The starting design is a 64-residue minibinder that lays two helices against MarA, a bacterial transcriptional activator involved in multiple antibiotic resistance.

The target's sequence: MTTFTKDVINDIISWIEVNIDTPLSVQCVAEYSGYSKWHLQRIFKKETGLTLGKYIRNRKLTLIAQNLKNSNEPILSLACRYGFESQQSFTRSFTHYFSVSPHRYRTSDFRAEYKYIHQPSSPGRNRPVTKI

The starting binder's sequence: ISEEDYNEIERRANAKWERKYQELKRRYGGNVTVAMRRALLREKSRDYMRAVRRRAAERARAAA

Predicted starting complex, target first:
């Protein structure tokens, strides 16, 4: 990995973290970064081991899991705020990633442990470690 | 064009633009900003796409 590519990917990850609680899409990231959508997805996968879409989805699921524990916000509201198209789609993604439903996660004592792919280099550093 | 074509074009672009990035870093020291990196990336992207289009035209002519 070249130094330029590494620094650009870190810039992109930092920007994603700042904007993760919006309906963030691959197209939005591409427009920010200066890569074409196709080139961004290719480079991001090559350098991180994850597709950009999967990275974003996993980050959103992690933050929603925190909100499930730390608030009474309705599950549909959380899914909508983070850009999921339906509660059904959100529930499937969440359950696949965490192996429990969002409702059961909220009511349990369990808190998932996660690891970042990269260390954040920006003001979002209080975010939890993302499972890879 | 093939995956191998994209890999070669990318490798050549990476080498070229890494040299340009190192020059930028020498000029400004540790003060290279996100905005500067984005500006440099936009130049790299235009250059890369030109190389991709050139290779695609080459492949189309060879297939004719």
């Amino acid at each position: 990995m070249t130094t330029f590519t590494k620094d650009v990917i870190n810039d992109i990850i930092s920007w994603i973290e700042v904007n993760i609680d919006t309906p963030l899409s691959v197209q939005c990231v591409a427009e920010y970064s200066g890569y074409s959508k196709w080139h961004l997805q290719r480079i991001f996968k090559k350098e991180t081991g994850l597709t950009l879409g999967k990275y974003i989805r996993n980050r959103k699921l992690t933050l929603i899991a925190q909100n499930l524990k730390n608030s009474n916000e309705p599950i549909l509201s959380l899914a909508c705020r983070y850009g999921f198209e339906s509660q059904q789609s959100f529930t499937r993604s969440f359950t696949h990633y965490f192996s429990v439903s969002p409702h059961r996660y909220r009511t349990s004592d369990f808190r998932a442990e996660y690891k970042y792919i990269h260390q954040p280099s920006s003001p979002g550093r209080n975010r939890p470690v993302t499972k890879i | 064009i093939s995956e191998e074509d994209y890999n070669e074009i990318e490798r050549r672009a990476n080498a070229k633009w890494e040299r340009k990035y190192q020059e930028l870093k020498r000029r400004y020291g540790g003060n290279v900003t996100v905005a500067m990196r984005r500006a440099l990336l936009r130049e790299k992207s235009r250059d890369y796409m030109r190389a991709v289009r050139r290779r695609a035209a080459e492949r189309a002519r060879a297939a004719a």

Along the binder's first helix, Glu3 and Glu10 form salt bridges with the target's Arg42, and Glu10 also pairs with its Lys46. Farther along, the binder's Glu18 and Tyr21 meet the target's N-terminal stretch. The second helix runs past the target's Asp11, Phe4, Tyr35 and His39.

All structures and effects described here come from a model, so they are plausible but untested predictions. Each variant makes one replacement in the reference, meaning the best binder so far.

## Met49 in the second helix

True or false: Met49→Glu makes the design a weaker binder of MarA. False, it is predicted to bind more strongly. Met49 has no consistent contact with the target, while Glu49 just grazes the target's Ser36. A carboxylate may suit that hydroxyl neighbor better than a greasy side chain, though so light a touch hardly explains the gain. This variant becomes the reference.

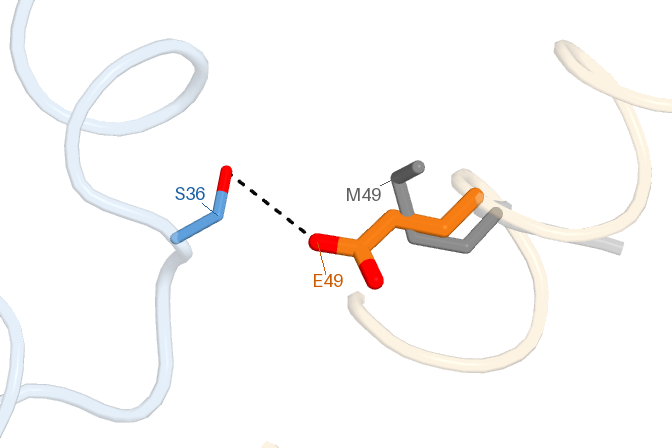
Met49→Glu beside the target's Ser36, with the old side chain in gray, the new one in orange and target residues in blue. Each close-up shows one of several predicted models, with close polar atoms joined by dashes; the text follows the consensus of the predictions, so the two can differ.

## Ser45 beside a target loop

Does Ser45→Asn make a better or a worse binder? Neither, as predicted binding stays comparable. Both side chains hydrogen-bond to the backbone of the target's Gly34, and Asn also rests against its Tyr35. Elsewhere, the binder's Tyr48 loses touch with the target's Trp38, so the changes may cancel. Ser stays.

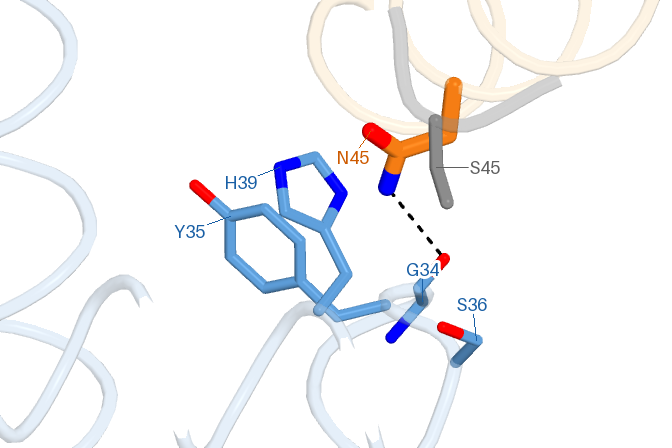
Ser45→Asn with the target's Gly34, Tyr35, Ser36 and His39.

## Tyr6 in the first helix

True or false: with Tyr6→Leu, the binder no longer holds the target as well as the reference does. False, it is expected to bind just as well. Tyr6 lies against the target's Trp38, whereas Leu leans on its Arg42. The binder's Ser45 also switches its hydrogen bond from the target's Gly34 backbone to its His39. These look like even trades, and Tyr is kept.

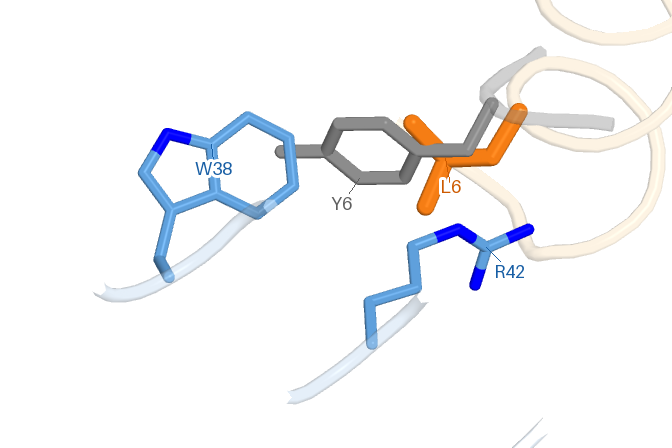
Tyr6→Leu near the target's Trp38 and Arg42.

## Lys25 near Thr3

Up, down or flat: where does Lys25→Leu send binding? Flat, in the model. Lys25 only brushes the target's Thr3, and Leu finds no lasting partner, so there is apparently little to lose here. The reference is unchanged.

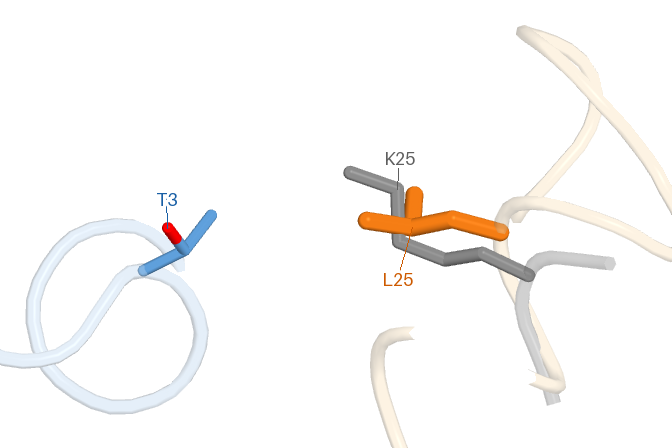
Lys25→Leu near the target's Thr3.

## Arg38 and Tyr32

Does Arg38→Tyr help, hurt or do nothing? It hurts predicted binding. Arg38 lies along the target's Tyr32 and hydrogen-bonds to its backbone. The new ring touches the target's Asp11, Tyr32 and Ser33 but lacks that bond, and the binder's Ser45 loses its bond to the target's Gly34 backbone. A long, flexible hydrogen-bond donor seems to fit better than a rigid ring, even one with more neighbors. Arg stays.

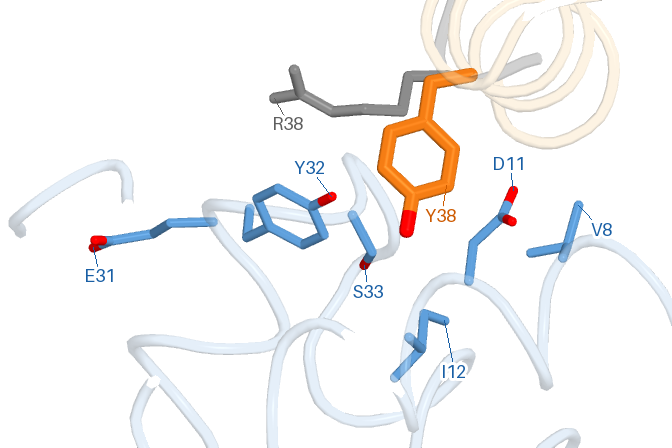
Arg38→Tyr among the target's Asp11, Tyr32 and Ser33.

## Leu41 in the middle of the interface

What would you expect Leu41→Ala to do to binding, if anything? It is predicted to strengthen it. Leu41 touches the target's Phe4, Val8, Ser33 and Tyr35, and Ala keeps only Tyr35. The binder's Ser45 also gives up its bond to the target's Gly34 backbone.

However, the binder's Lys44 gains a hydrogen bond to the target's Thr5 and settles against its Tyr35 and His39. One reading is that Leu props the helix away from the surface, and a methyl group lets its neighbors seat better. Ala41 joins Glu49 in the new reference.

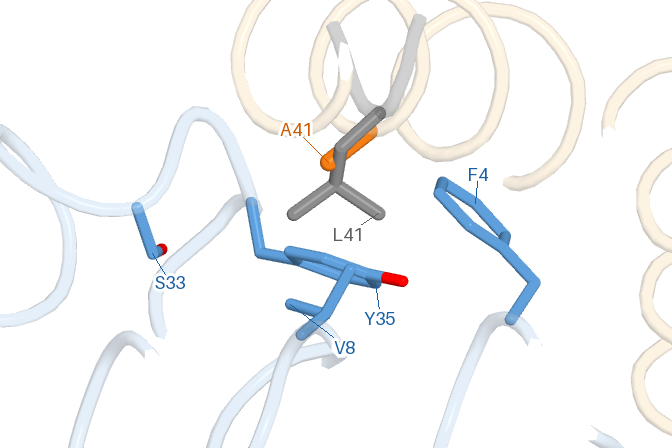
Leu41→Ala facing the target's Phe4, Val8, Ser33 and Tyr35.

## The length of Glu49

True or false: Glu49→Asp weakens binding. False, the prediction barely shifts. In the current reference, Glu49 both hydrogen-bonds to the target's Ser36 and packs against it. Asp loses the packing but keeps the bond, suggesting that the acidic tip matters more than the length. Glu is retained.

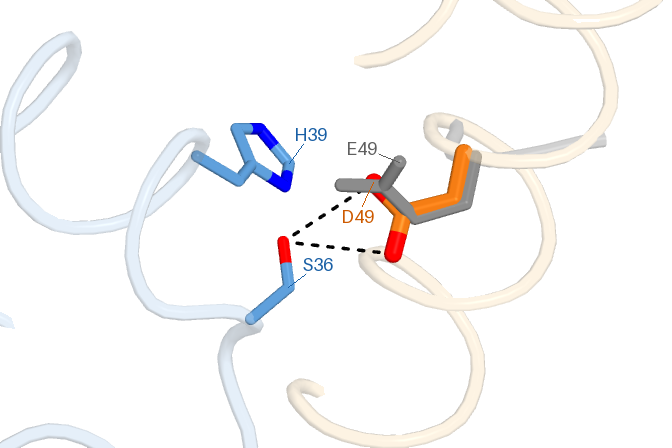
Glu49→Asp with the target's Ser36 and His39.

## The charge on Lys44

Is the binder better or worse with Lys44→Glu? Neither, according to the model. Lys44 lies against the target's Phe4, Tyr35 and His39 and hydrogen-bonds to its Thr5. Glu lets go of Phe4 and Thr5 but keeps the other packing and bonds to Tyr35, while the binder's Asn14 gains contact with the target's Thr2. A long polar side chain of either charge seems to serve, and Lys stays.

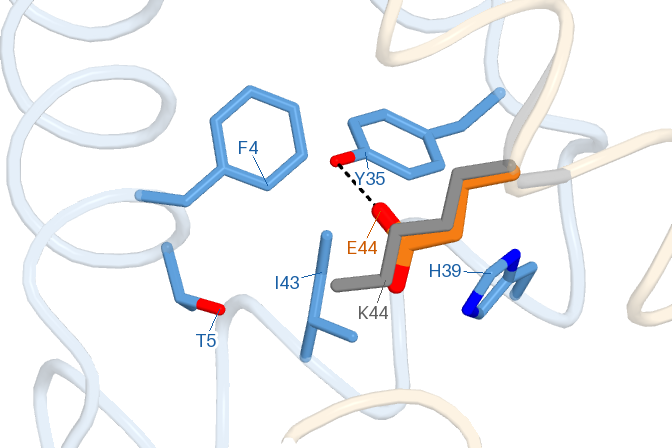
Lys44→Glu among the target's Phe4, Thr5, Tyr35 and His39.

## Tyr6 with Ala41 in place

True or false: on this newer reference, Tyr6→Leu costs the binder some of its grip. False, its modelled hold is just as good. This time Tyr and Leu both touch the target's Trp38 and Arg42, so an aromatic ring appears optional. The binder's Asn14 picks up the target's Thr2, while its Lys44 slips off the target's His39. Tyr remains.

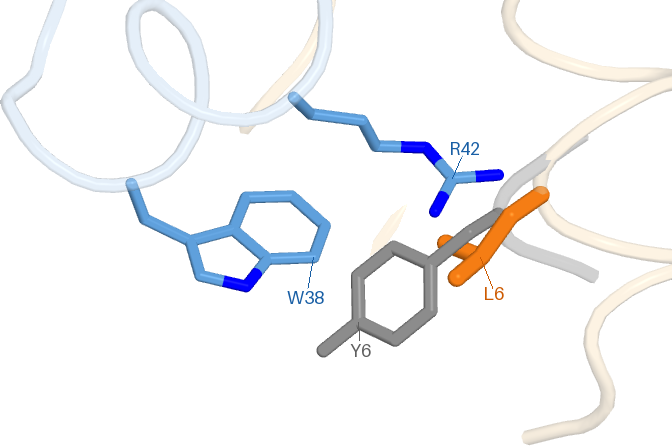
Tyr6→Leu beside the target's Trp38 and Arg42.

## The length of Glu10

Does Glu10→Asp move binding up, down or leave it flat? The prediction is flat. Asp loses Glu's packing against the target's Arg42 but preserves the salt bridges to both Arg42 and Lys46, and the binder's Asn14 gains contact with the target's Thr2. The shorter acid evidently still reaches its partners. Glu is kept.

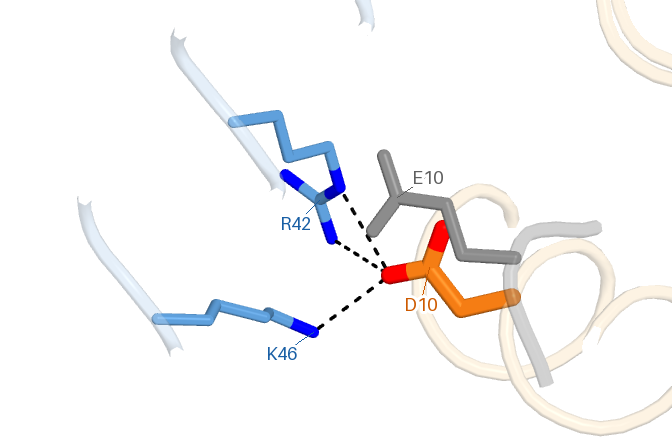
Glu10→Asp facing the target's Arg42 and Lys46.

## Tyr28 in the first helix

How would you rate Tyr28→His: helpful, harmful or neutral? Neutral for computed binding. Neither ring makes sustained contact with MarA, which probably explains the indifference. The reference keeps Tyr.

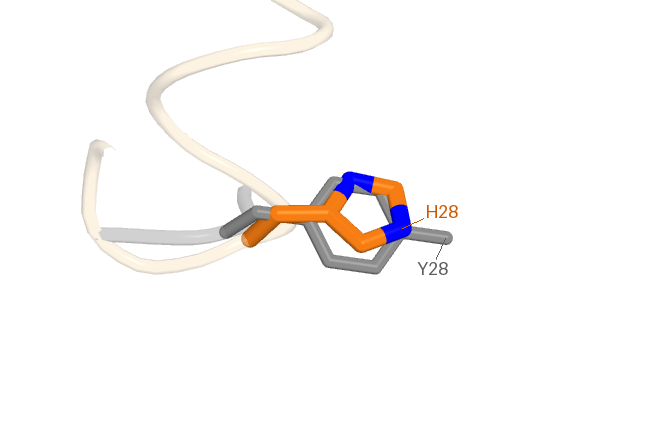
Tyr28→His, with no target residue close enough to be drawn.

## Asn14 near the target's N-terminus

What, if anything, should Asn14→Gln do to binding strength? Probably nothing, the model says. Asn14 skims the target's Thr2 and Thr5, and the longer Gln packs against Thr2. Meanwhile the binder's Trp17 loses contact with the target's Phe4, perhaps offsetting any benefit. Asn stays.

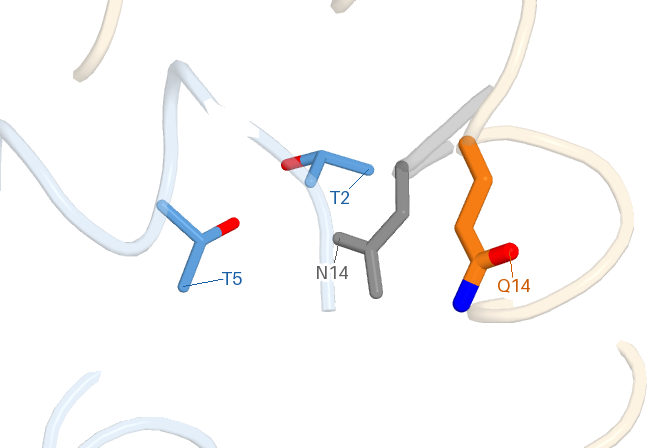
Asn14→Gln near the target's Thr2 and Thr5.

## The charge on Glu10

True or false: Glu10→Lys makes a weaker binder. True, it is predicted to be far weaker. The model cannot place this variant on the target with confidence, so its contacts are unknown. The likely cause is a positive charge facing the target's Arg42 and Lys46, where Glu and Asp both form salt bridges. Glu10 remains.

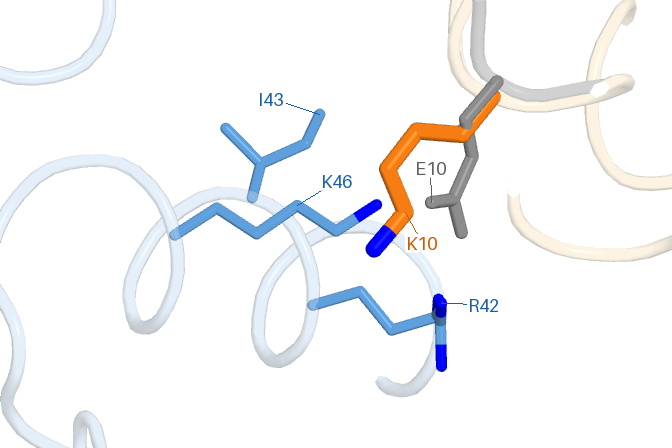
Glu10→Lys, with the variant laid onto the reference's pose, near the target's Arg42, Ile43 and Lys46.

## A branch at position 45

Would Ser45→Thr give a better or a worse binder? Neither, with predicted binding about level. Ser45 now touches the target's Tyr35 and hydrogen-bonds to its Ser36 backbone and His39. Thr keeps all this, adding packing against His39 and a further bond to Ser36.

Possibly in payment, the binder's Trp17 leaves the target's Phe4, its Lys44 loses the bond to the target's Thr5, and its Glu49 stops packing against the target's Ser36. Ser is retained.

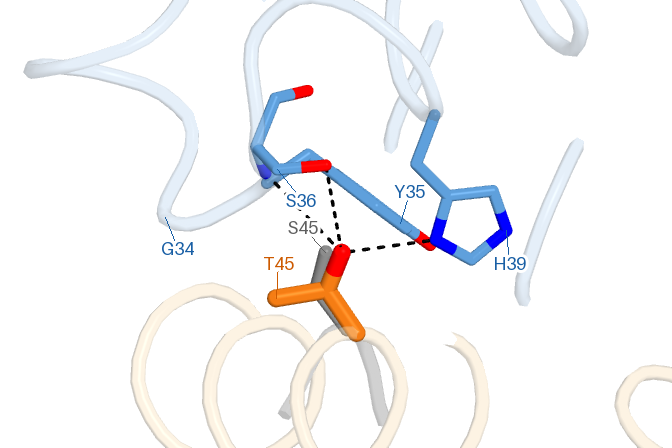
Ser45→Thr with the target's Gly34, Tyr35, Ser36 and His39.

## Ala41 and its surroundings

True or false: with Ala41→Glu, the binder falls short of the reference. True, and by a wide margin in predicted binding. Glu extends to the target's Phe4 and Val8 and adds a hydrogen bond to its Tyr35. But the binder's Arg42 comes off the target's Gly34, and its Lys44 off the target's Tyr35 and His39.

As with Leu, bulk here seems to displace the neighbors, and tucking a charge into largely hydrophobic surroundings probably adds to the cost. Ala stays.

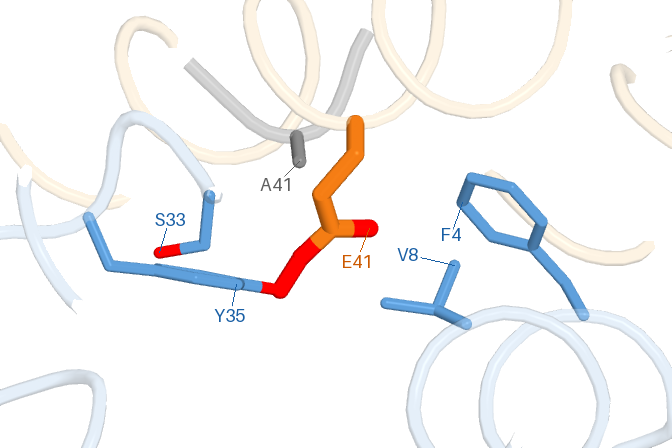
Ala41→Glu facing the target's Phe4, Val8, Ser33 and Tyr35.

## Val34 and Asp11

Up, down or flat for Val34→Asp? Flat, as modelled. Val34 rests on the target's Asp11, whereas the new Asp makes only glancing contact with that residue and the target's Tyr32. The binder's Arg38 shifts its hydrogen bond from that tyrosine's backbone to its side chain. Neighboring acids could repel, but these may be too loosely in contact to matter. Val is kept.

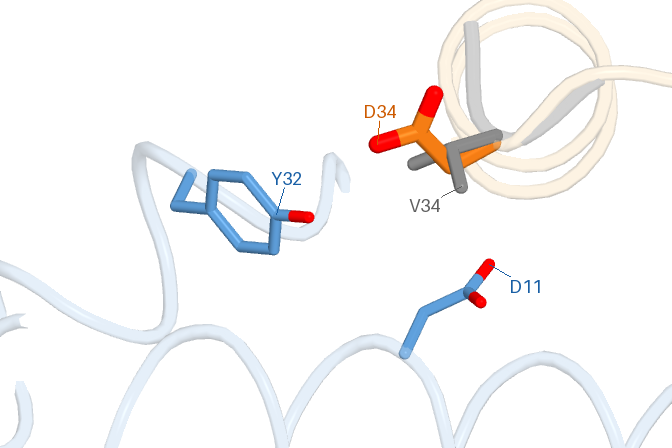
Val34→Asp near the target's Asp11 and Tyr32.

## Glu18 and the target's first residues

Does Glu18→Ile help, hurt or make no difference? It is predicted to hurt. Glu18 packs against the target's Thr2 and Thr3 and hydrogen-bonds to the backbone of its Thr3 and Phe4. Ile cannot form such bonds and touches only Thr2.

The binder's Glu10 also loses its salt bridges to the target's Arg42 and Lys46, bonding to its His39 instead. This suggests that Glu18 helps position the whole first helix, and it stays.

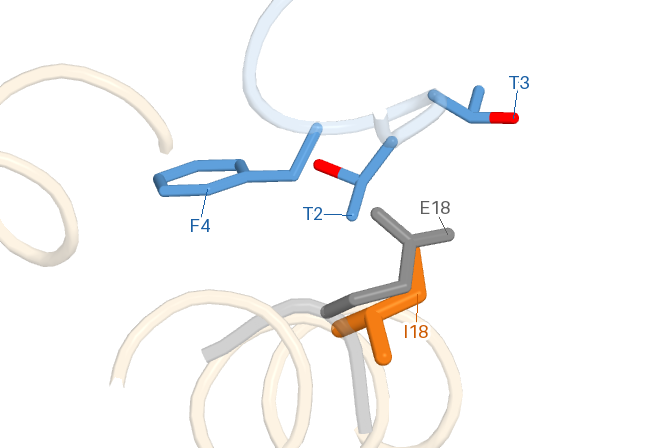
Glu18→Ile beside the target's Thr2, Thr3 and Phe4.

## Ser45 with Ala41 in place

What would you expect from Ser45→Asn on the current reference? Probably no change in binding, by the model's estimate. Asn preserves Ser's contact with the target's Tyr35 and its bonds to the Ser36 backbone and His39. It adds packing against the target's Ser36, which the binder's Glu49 gives up, while the binder's Lys44 loses the target's His39. Small polar residues seem interchangeable here, and Ser remains.

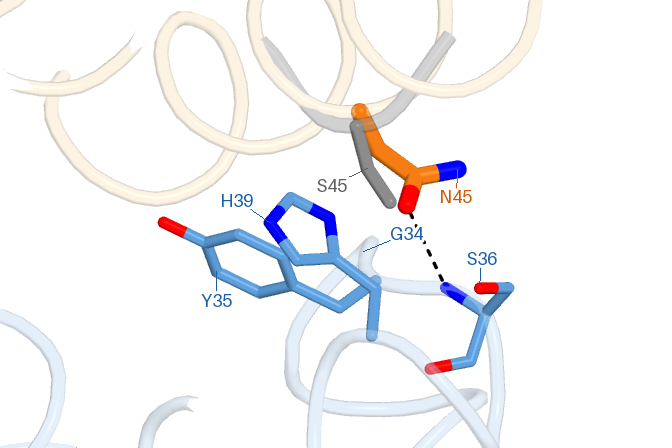
Ser45→Asn among the target's Gly34, Tyr35, Ser36 and His39.

## What MarA asks of a binder

The best design carries Met49→Glu and Leu41→Ala. It is predicted to bind far better than the starting design, with a confidently modelled interface.

Its sequence: ISEEDYNEIERRANAKWERKYQELKRRYGGNVTVAMRRALAREKSRDYERAVRRRAAERARAAA

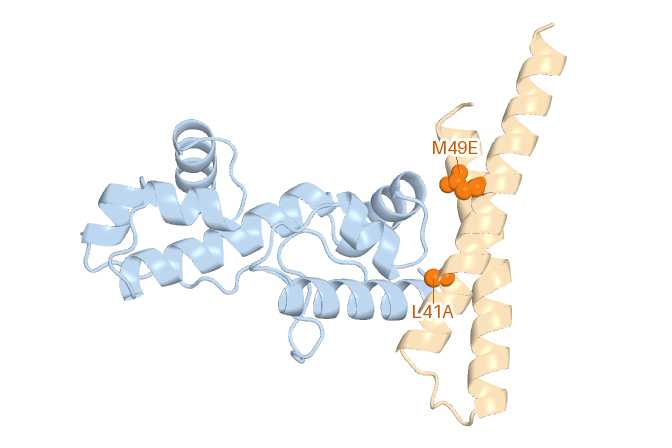
The final complex, with the target in pale blue, the binder in pale orange and the side chains that differ from the start as orange spheres.

On the first helix, the predictions favor an acid at position 10, either Glu or Asp, facing the target's Arg42 and Lys46. They also favor Glu18, which can hydrogen-bond to the backbone near the target's N-terminus. The binder's Tyr21, Arg37 and Leu40 surround the target's Phe4 in the model, but their importance is untested.

On the second helix, the predictions favor Arg38 beside the target's Tyr32, a small Ala41 against its Tyr35, and an acid at 49 next to its Ser36. Position 45 accepts Ser, Thr or Asn, and 44 accepts Lys or Glu. Positions 6, 14, 25, 28 and 34 tolerate the replacements tried.

Above all, the predictions argue against a positive charge at 10 and a larger, charged side chain at 41, and also against trading the hydrogen-bonding residues at 18 and 38 for Ile and Tyr, respectively. On this surface, a side chain that touches more of the target can still make a weaker predicted binder, so each replacement is best judged together with what its neighbors gain or lose.